# Tuning a minibinder against a HIT family hydrolase

The target is a HIT family hydrolase from the Bacteroidota/Chlorobiota group.

Target sequence: MSSIFTKIINGEIPCHKVAETEHYFAFLDIAPFVEAHTLVIPKREVDYIFDLTDEELSGLICFAKRVAKAIEEVTGCPRMALAVMGLEVPHAHIHLGPIRSEGDFRPENRAKTPPTSDELAETARKIRSVYERDNR

Starting binder: SEDAFRALYRLYVAARNGARYLGDDGVPPPSMDFFDEIKDLIEDPKLLEALREVAEQYVERFRELRRRR

Co-folded model of the target and the binder:
């Protein structure tokens, strides 16, 4: 049975895509800890991020770096946070979020009133535009 | 669609409640009871089945992780 993230990659479940390569995929979290909270995933379904091969893990983090740079430009943040947790979804994923203080990127911050789909679509469009400009 | 994203938010809430179940014996085990609200939001049968599969994965994952404690 494929994970929710595999269903998103395959178009079975909708998302707000930020970037995609042959092996990796990035999209907005619908219940963000912070504005522009983004999930970065391998297309190959592996539950635990530390079960990825070294090559896959290296490629994933380098892709996450490219996505983070686009988010940074769009949001003007002083820093990008990066986190791995992995209990809720059985598909390896990296959380990215712009922060101005260390308290900005915590699970407790998840929006109780989630952004609208239109708001997320606009955020994704801005990030995708910068990513594509810089990574063609 | 907006209804699809409201359904996904309900799945997120179910996953968070499952994570609370992992850490707190007072939280009841997750079940599919919440999925009735999702059925009402989604007319596309392919999307509804995909969401049902995810919901079932979430319920089973948290029960399995709790057993491994």
């Amino acid at each position: 049975m494929s994970s929710i993230f595999t269903k998103i990659i395959n178009g079975e479940i909708p998302c707000h895509k930020v970037a995609e390569t042959e092996h990796y995929f990035a999209f907005l979290d619908i219940a963000p800890f912070v504005e522009a909270h983004t999930l970065v995933i391998p297309k190959r379904e592996v539950d635990y991020i530390f079960d990825l091969t070294d090559e896959e893990l290296s490629g994933l983090i380098c892709f996450a770096k490219r996505v983070a740079k686009a988010i940074e430009e769009v949001t003007g943040c002083p820093r990008m946070a990066l986190a791995v947790m992995g209990l809720e979804v059985p598909h390896a994923h990296i959380h990215l979020g712009p922060i101005r203080s260390e308290g900005d990127f915590r699970p407790e911050n998840r929006a109780k009133t989630p952004p609208t789909s239109d708001e997320l679509a606009e955020t994704a469009r801005k990030i995708r535009s910068v990513y594509e400009r810089d990574n063609r | 669609s907006e209804d699809a994203f409201r359904a996904l938010y309900r799945l997120y809430v179910a996953a968070r409640n499952g994570a609370r179940y992992l850490g707190d014996d007072g939280v009841p085990p997750p079940s599919m009871d919440f999925f009735d609200e999702i059925k009402d939001l989604i007319e596309d049968p392919k999307l509804l089945e995909a969401l049902r599969e995810v919901a079932e994965q979430y319920v089973e994952r948290f029960r399995e992780l709790r057993r491994r404690r």

All structures and binding effects here are computed, not measured, and could be mistaken.

## 1. Y9→R and R16→A

The predicted change in binding for Y9→R with R16→A is essentially none. In binder helix 1, Y9 rests against target A31 and P114 and hydrogen-bonds to the backbone of A111 and K112. Arginine keeps P114, leans on target I30 and bonds to the backbone of I30 and P115, which looks like an even trade. Binder R16 only grazes target E88, so alanine gives up little. The starting design remains the current lead.

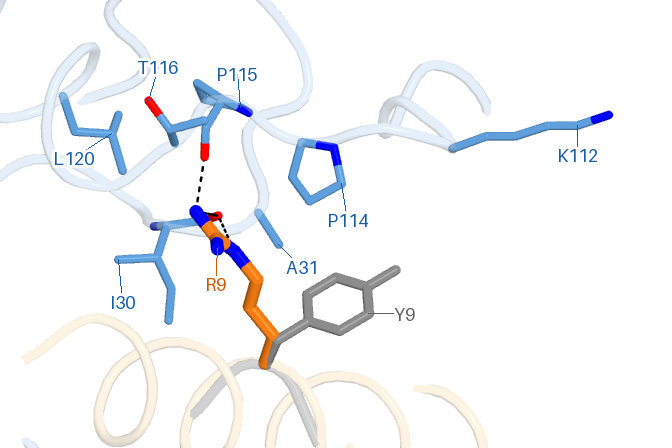
Y9→R near target I30, P114 and P115, with the old side chain gray, the new one orange and target residues blue. In every panel, a dashed line is a polar contact in that particular model; the description keeps to bonds found in a majority of the models.

## 2. Y58→L and F62→Y

Under Y58→L and F62→Y, both in helix 3, predicted binding is worse. Binder position 58 meets the target only lightly with either residue. F62 lies against target E88, and tyrosine loses that contact. Over in helix 1, binder F5 also leaves target P14 and C15, and binder E2 loses its hydrogen bond to target S117. Either swap could be responsible, and neither is kept.

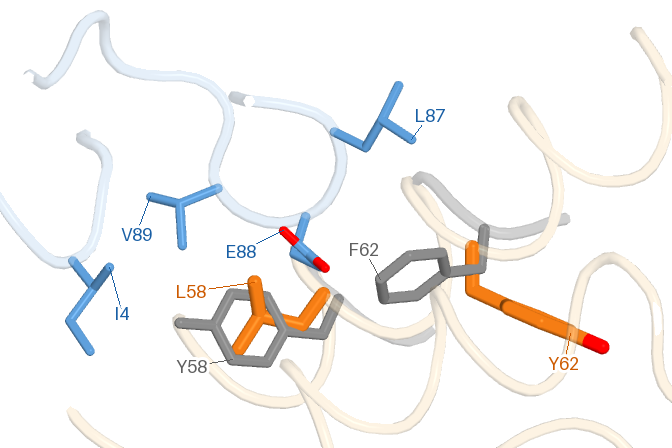
Y58→L and F62→Y beside target I4, L87, E88 and V89.

## 3. F5→Y and L47→H

When it comes to F5→Y with L47→H, modelled binding gets far worse. In the current lead, F5 nestles among target P14, C15, H16, I30 and S117, while binder L47 in helix 3 covers target I13. The variant cannot be placed reliably on the target, so there are no new contacts to read. Adding polar groups at these hydrophobic contacts is a plausible cause. Both swaps are dropped.

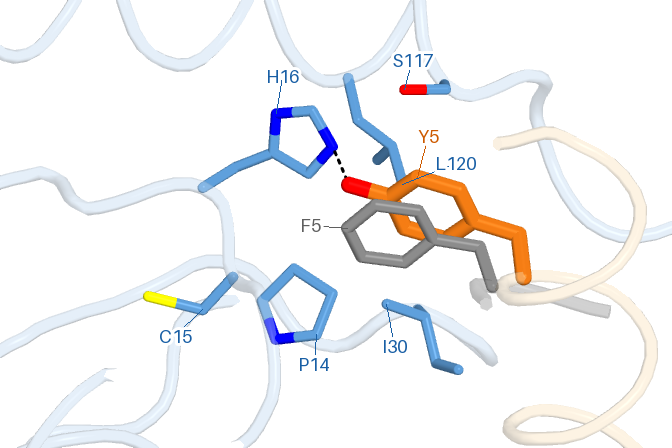
F5→Y with target P14, C15, H16, I30 and S117.

## 4. L8→P and R61→L

Compared with the current lead, L8→P with R61→L produces looser predicted binding. R61, in binder helix 3, forms a salt bridge with target D47 and hydrogen-bonds to the backbone of G86 and L87. Leucine can do neither and retains only the contact with target P90. Proline at binder position 8 still meets target I13, but it lacks a backbone NH and may strain helix 1. The lead is unchanged.

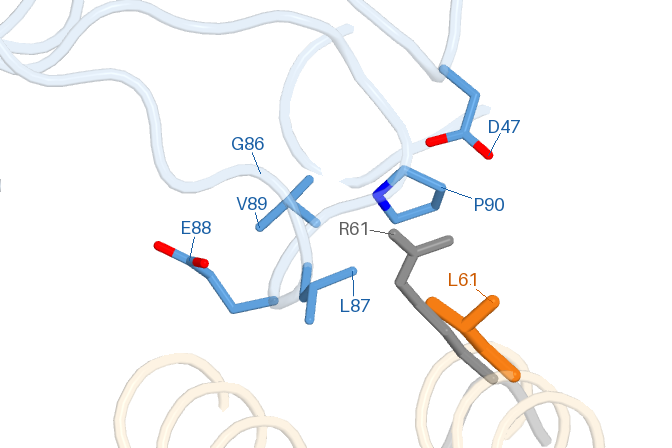
R61→L near target D47, G86, L87 and P90.

## 5. Y12→F and L47→Q

After Y12→F and L47→Q, the computed affinity is lower. Y12 in binder helix 1 touches target A31 and R110 and hydrogen-bonds to R110. Without its hydroxyl, the ring sits against target I4 and I30 instead. Glutamine at binder position 47 gives up target I13 and merely brushes E12 and P14. The cost could come from the hydrogen bond, the hydrophobic cover or both, and the pair is discarded.

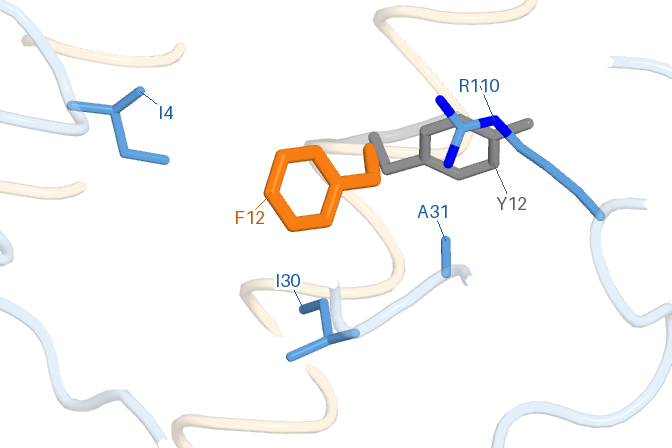
Y12→F among target I4, I30, A31 and R110.

## 6. E2→D and Q57→L

For E2→D with Q57→L, the predicted effect on binding is about nil. The shorter aspartate, at the start of binder helix 1, loses the hydrogen bond to the backbone of target S117. In helix 3, leucine trades glutamine's contact with target M1 and backbone bond to S2 for a contact with target P90. Either those hydrogen bonds are worth little or the new packing offsets them. The lead stays as it is.

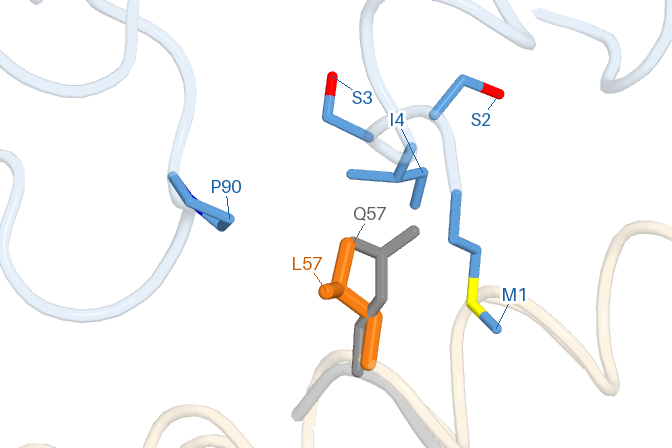
Q57→L near target M1, S2 and P90.

## 7. V13→Q

Under V13→Q, binding is predicted to be better. Neither valine nor glutamine at this helix 1 position holds a lasting contact with the target, so the contacts do not explain the gain. Glutamine generally suits a helix better than β-branched valine, so it may steady the binder, though that is only an inference. This variant becomes the current lead.

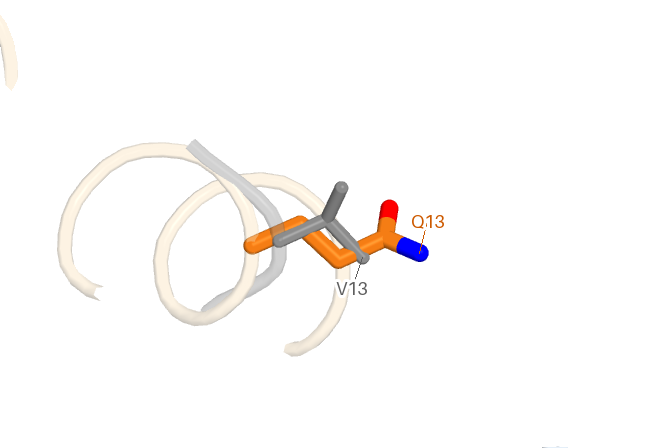
V13→Q, with no target residue near enough to draw.

## 8. Y9→R

As for Y9→R alone, modelled binding stays about where it was. Arginine again bonds to the backbone of target I30 and P115 and lies along I30 and P114, giving up tyrosine's contact with A31 and bond to A111. Nearby, binder Y12 shifts its packing from target R110 to I30. Both tyrosine and arginine offer a long body with a hydrogen-bond donor at the tip, which may be why either serves. The lead keeps Y9.

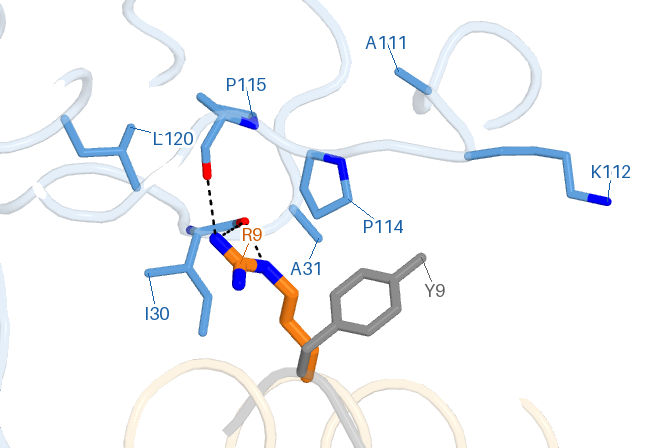
Y9→R beside target I30, A31, A111, P114 and P115.

## 9. S31→T

Set against the current lead, S31→T gives weaker predicted binding. This binder loop position has no stable contact with the target before or after. Even so, binder E2 loses its bond to target S117, and binder L51 and F62 leave target I13 and E88, respectively, while other contacts form. The added methyl might alter the loop and nudge the helices, but nothing local explains the result. S31 stays.

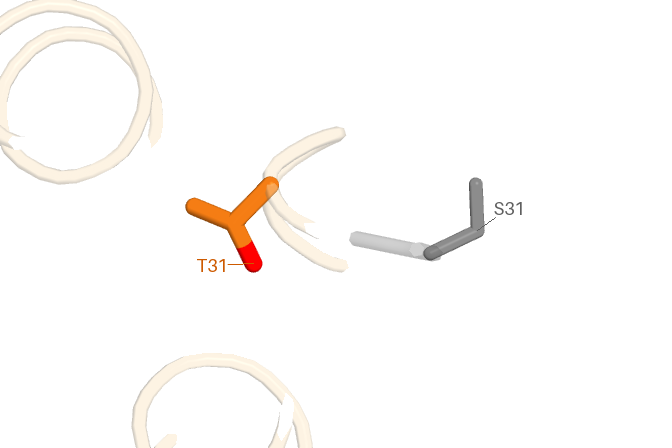
S31→T, with the old binder overlaid on the new pose and no target residue within drawing range.

## 10. L8→F and A15→Q

After L8→F and A15→Q, both in helix 1, the expected affinity is much lower. Binder L8 sits against target I13, a contact that phenylalanine fails to keep. Glutamine loses alanine's light touch on target E88, and binder F5 comes away from target C15, H16 and S117. Extra bulk at one or both positions may stop the helix from seating. Neither swap goes forward.

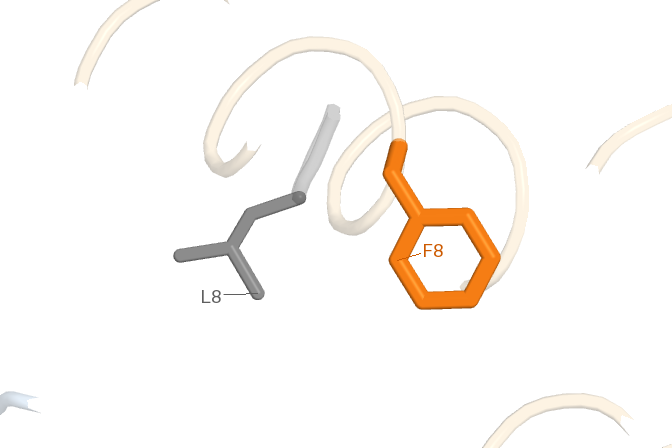
L8→F, with the old binder superimposed on the new pose and no target residue close enough to show.

## 11. A4→E and Q57→Y

The predicted change for A4→E with Q57→Y is a large decrease in binding. Binder position 4 only skims target P14 either way. Tyrosine at 57 touches target M1 and P90 but lacks glutamine's bond to the S2 backbone. Meanwhile, binder F5 slides from target P14 and C15 toward P115, T116 and L120. That displacement may matter, though it cannot be pinned on either swap. Both are dropped.

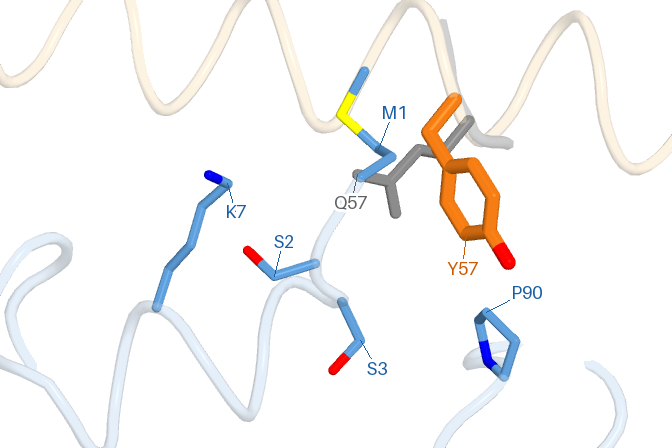
Q57→Y near target M1, S2, K7 and P90.

## 12. F5→S and E53→Y

Under F5→S and E53→Y, computed binding is worse. Serine is too small to fill phenylalanine's site and hardly reaches target H16, I30 and S117. In helix 3, tyrosine replaces the salt bridge between binder E53 and target K7 with packing against that lysine. It also bonds to the backbone of target S2, but binder Q57 loses its own bond there. Both swaps plausibly cost something, and the lead holds.

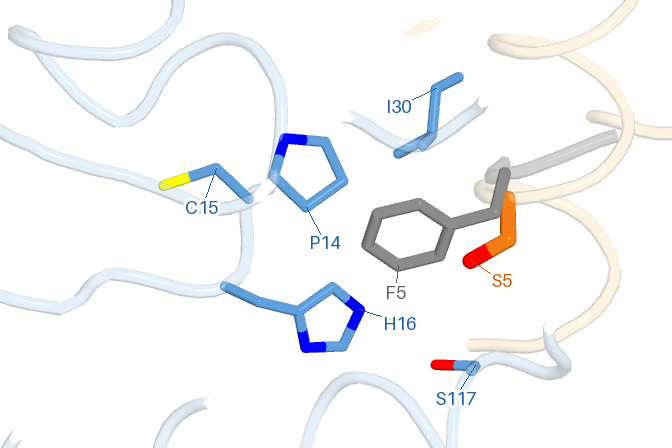
F5→S among target P14, C15, H16, I30 and S117.

## 13. R16→A and Y58→Q

When it comes to R16→A with Y58→Q, predicted binding gets better. Binder R16 only brushes target E88 and R110, and alanine still grazes E88. Binder Y58 has faint contacts with target I4, E88, V89 and P90, while glutamine has none that persist. No new contact explains the gain. Trimming bulky, poorly engaged side chains may help, but neither swap is tested alone. Both join V13→Q in the current lead.

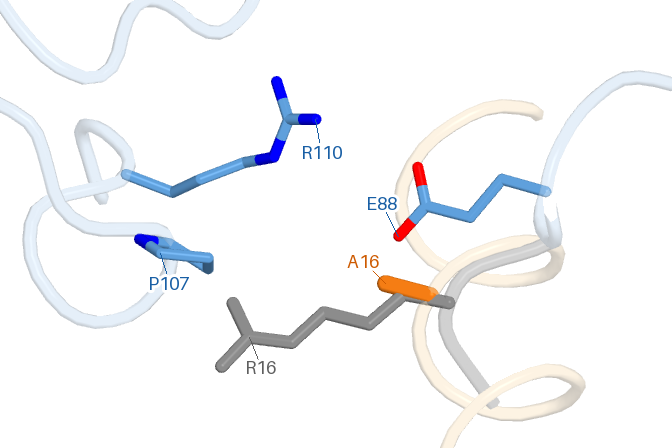
R16→A near target E88, P107 and R110.

## 14. Y9→M and L47→I

Relative to the current lead, Y9→M with L47→I produces far looser modelled binding. Methionine lies against target I30 and P114 but cannot replace tyrosine's hydrogen bonds to the backbone of A111 and K112. Isoleucine at binder position 47 loses target I13, suggesting that hydrophobicity alone is not enough there. The binder shifts on the target, and its F5 leaves target P14 and C15. Neither swap is kept.

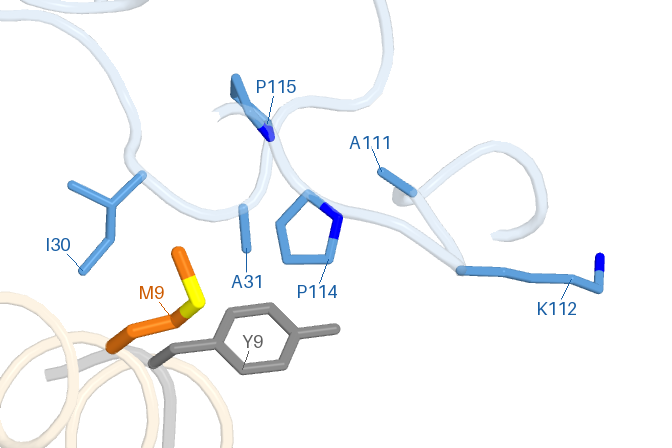
Y9→M beside target I30, A111, K112 and P114.

## 15. E2→N and L8→D

After E2→N and L8→D, the predicted affinity is far lower. Asparagine loses the bond to the backbone of target S117, and aspartate loses the contact with target I13. Binder L51 also leaves that isoleucine, and binder Y9 loses its bonds to the target backbone. A charge facing a hydrophobic patch is the likelier culprit, since variant 6 loses the S117 bond without clear harm, but the swaps are not separated. The lead stands.

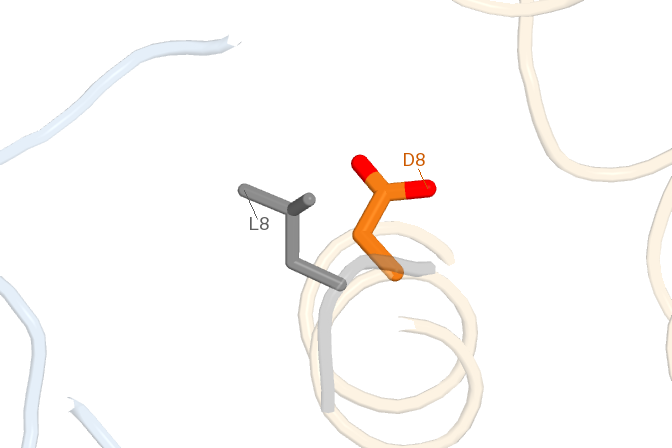
L8→D, with the old binder laid over the new pose and no target residue near enough to appear.

## 16. L8→I

For L8→I, the computed effect is a large drop in binding. Isoleucine keeps target I13 and adds P14 and I30, so the local contacts do not account for it. Farther away, binder F62 loses target L87 and E88, and binder E64 comes close to the like-charged target D47. The branched side chain may seat the binder differently, at the expense of helix 3. The swap is not adopted here.

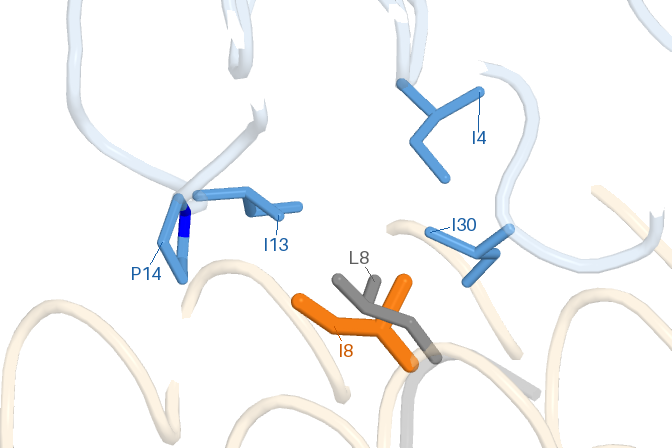
L8→I among target I4, I13, P14 and I30.

## 17. L8→I and Y9→R

Under L8→I and Y9→R together, predicted binding is better. Binder I8 again touches target I13, P14 and I30. Binder R9 lies along target I30, A31 and P114 and bonds to the I30 backbone, replacing tyrosine's bonds to A111 and K112. This time binder F62 stays on target E88, and binder E2 gains packing against target S117.

L8→I alone is strongly unfavorable on this same lead, and Y9→R alone is neutral on an earlier one, so the benefit appears to depend on the pairing. Perhaps the neighbors fit best when both engage target I30. Both swaps are kept.

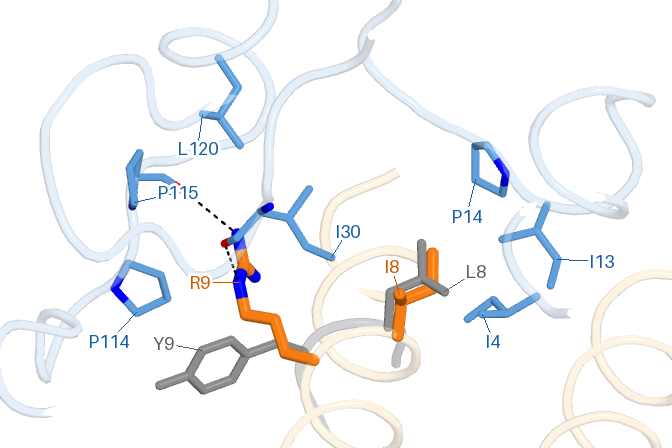
L8→I and Y9→R with target I13, P14, I30 and P114.

## What the target wants from a binder

The best design overall is variant 17, which carries L8→I, Y9→R, V13→Q, R16→A and Y58→Q. It is predicted to bind far better than the starting design, and its interface is modelled with confidence.

Final sequence: SEDAFRAIRRLYQAAANGARYLGDDGVPPPSMDFFDEIKDLIEDPKLLEALREVAEQQVERFRELRRRR

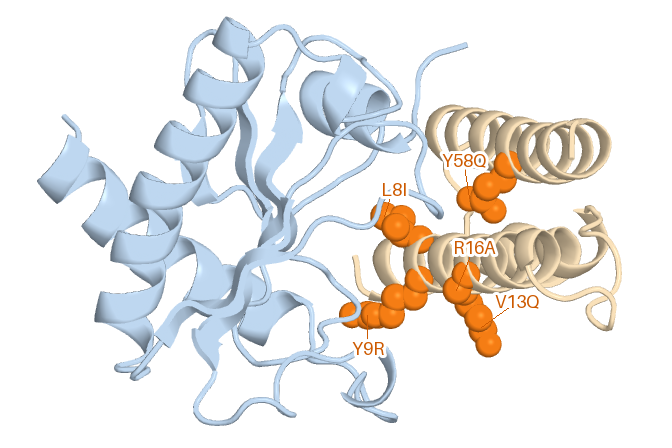
The whole final complex, with the target pale blue, the binder pale orange and side chains that differ from the start as orange spheres.

In binder helix 1, the predictions favor phenylalanine at 5, seated among target P14, C15, H16, I30 and S117. Many of the poorer variants disturb that seating. Position 8 wants an aliphatic side chain on target I13: leucine, or isoleucine when paired with arginine at 9. Position 9 does best with a long side chain that donates hydrogen bonds to the target backbone. Binder Y12 and A15 add contacts with target I30 and E88, respectively.

In helix 3, the predictions favor keeping binder L47, A50 and L51 as hydrophobic cover for target I13, with binder V54 against target I4 and K7 and binder F62 against target E88. Complementary charges complete the face, pairing binder E53 with target K7 and binder R61 with target D47. Outside the main contacts, the preferred binder has glutamine at 13, serine at 31, and alanine at 16 together with glutamine at 58.

The predictions argue against polar replacements at binder positions 5 and 47, against proline, aspartate or phenylalanine at 8, and against removing the salt bridges. These warnings come from paired swaps, so the blame on any single residue is tentative.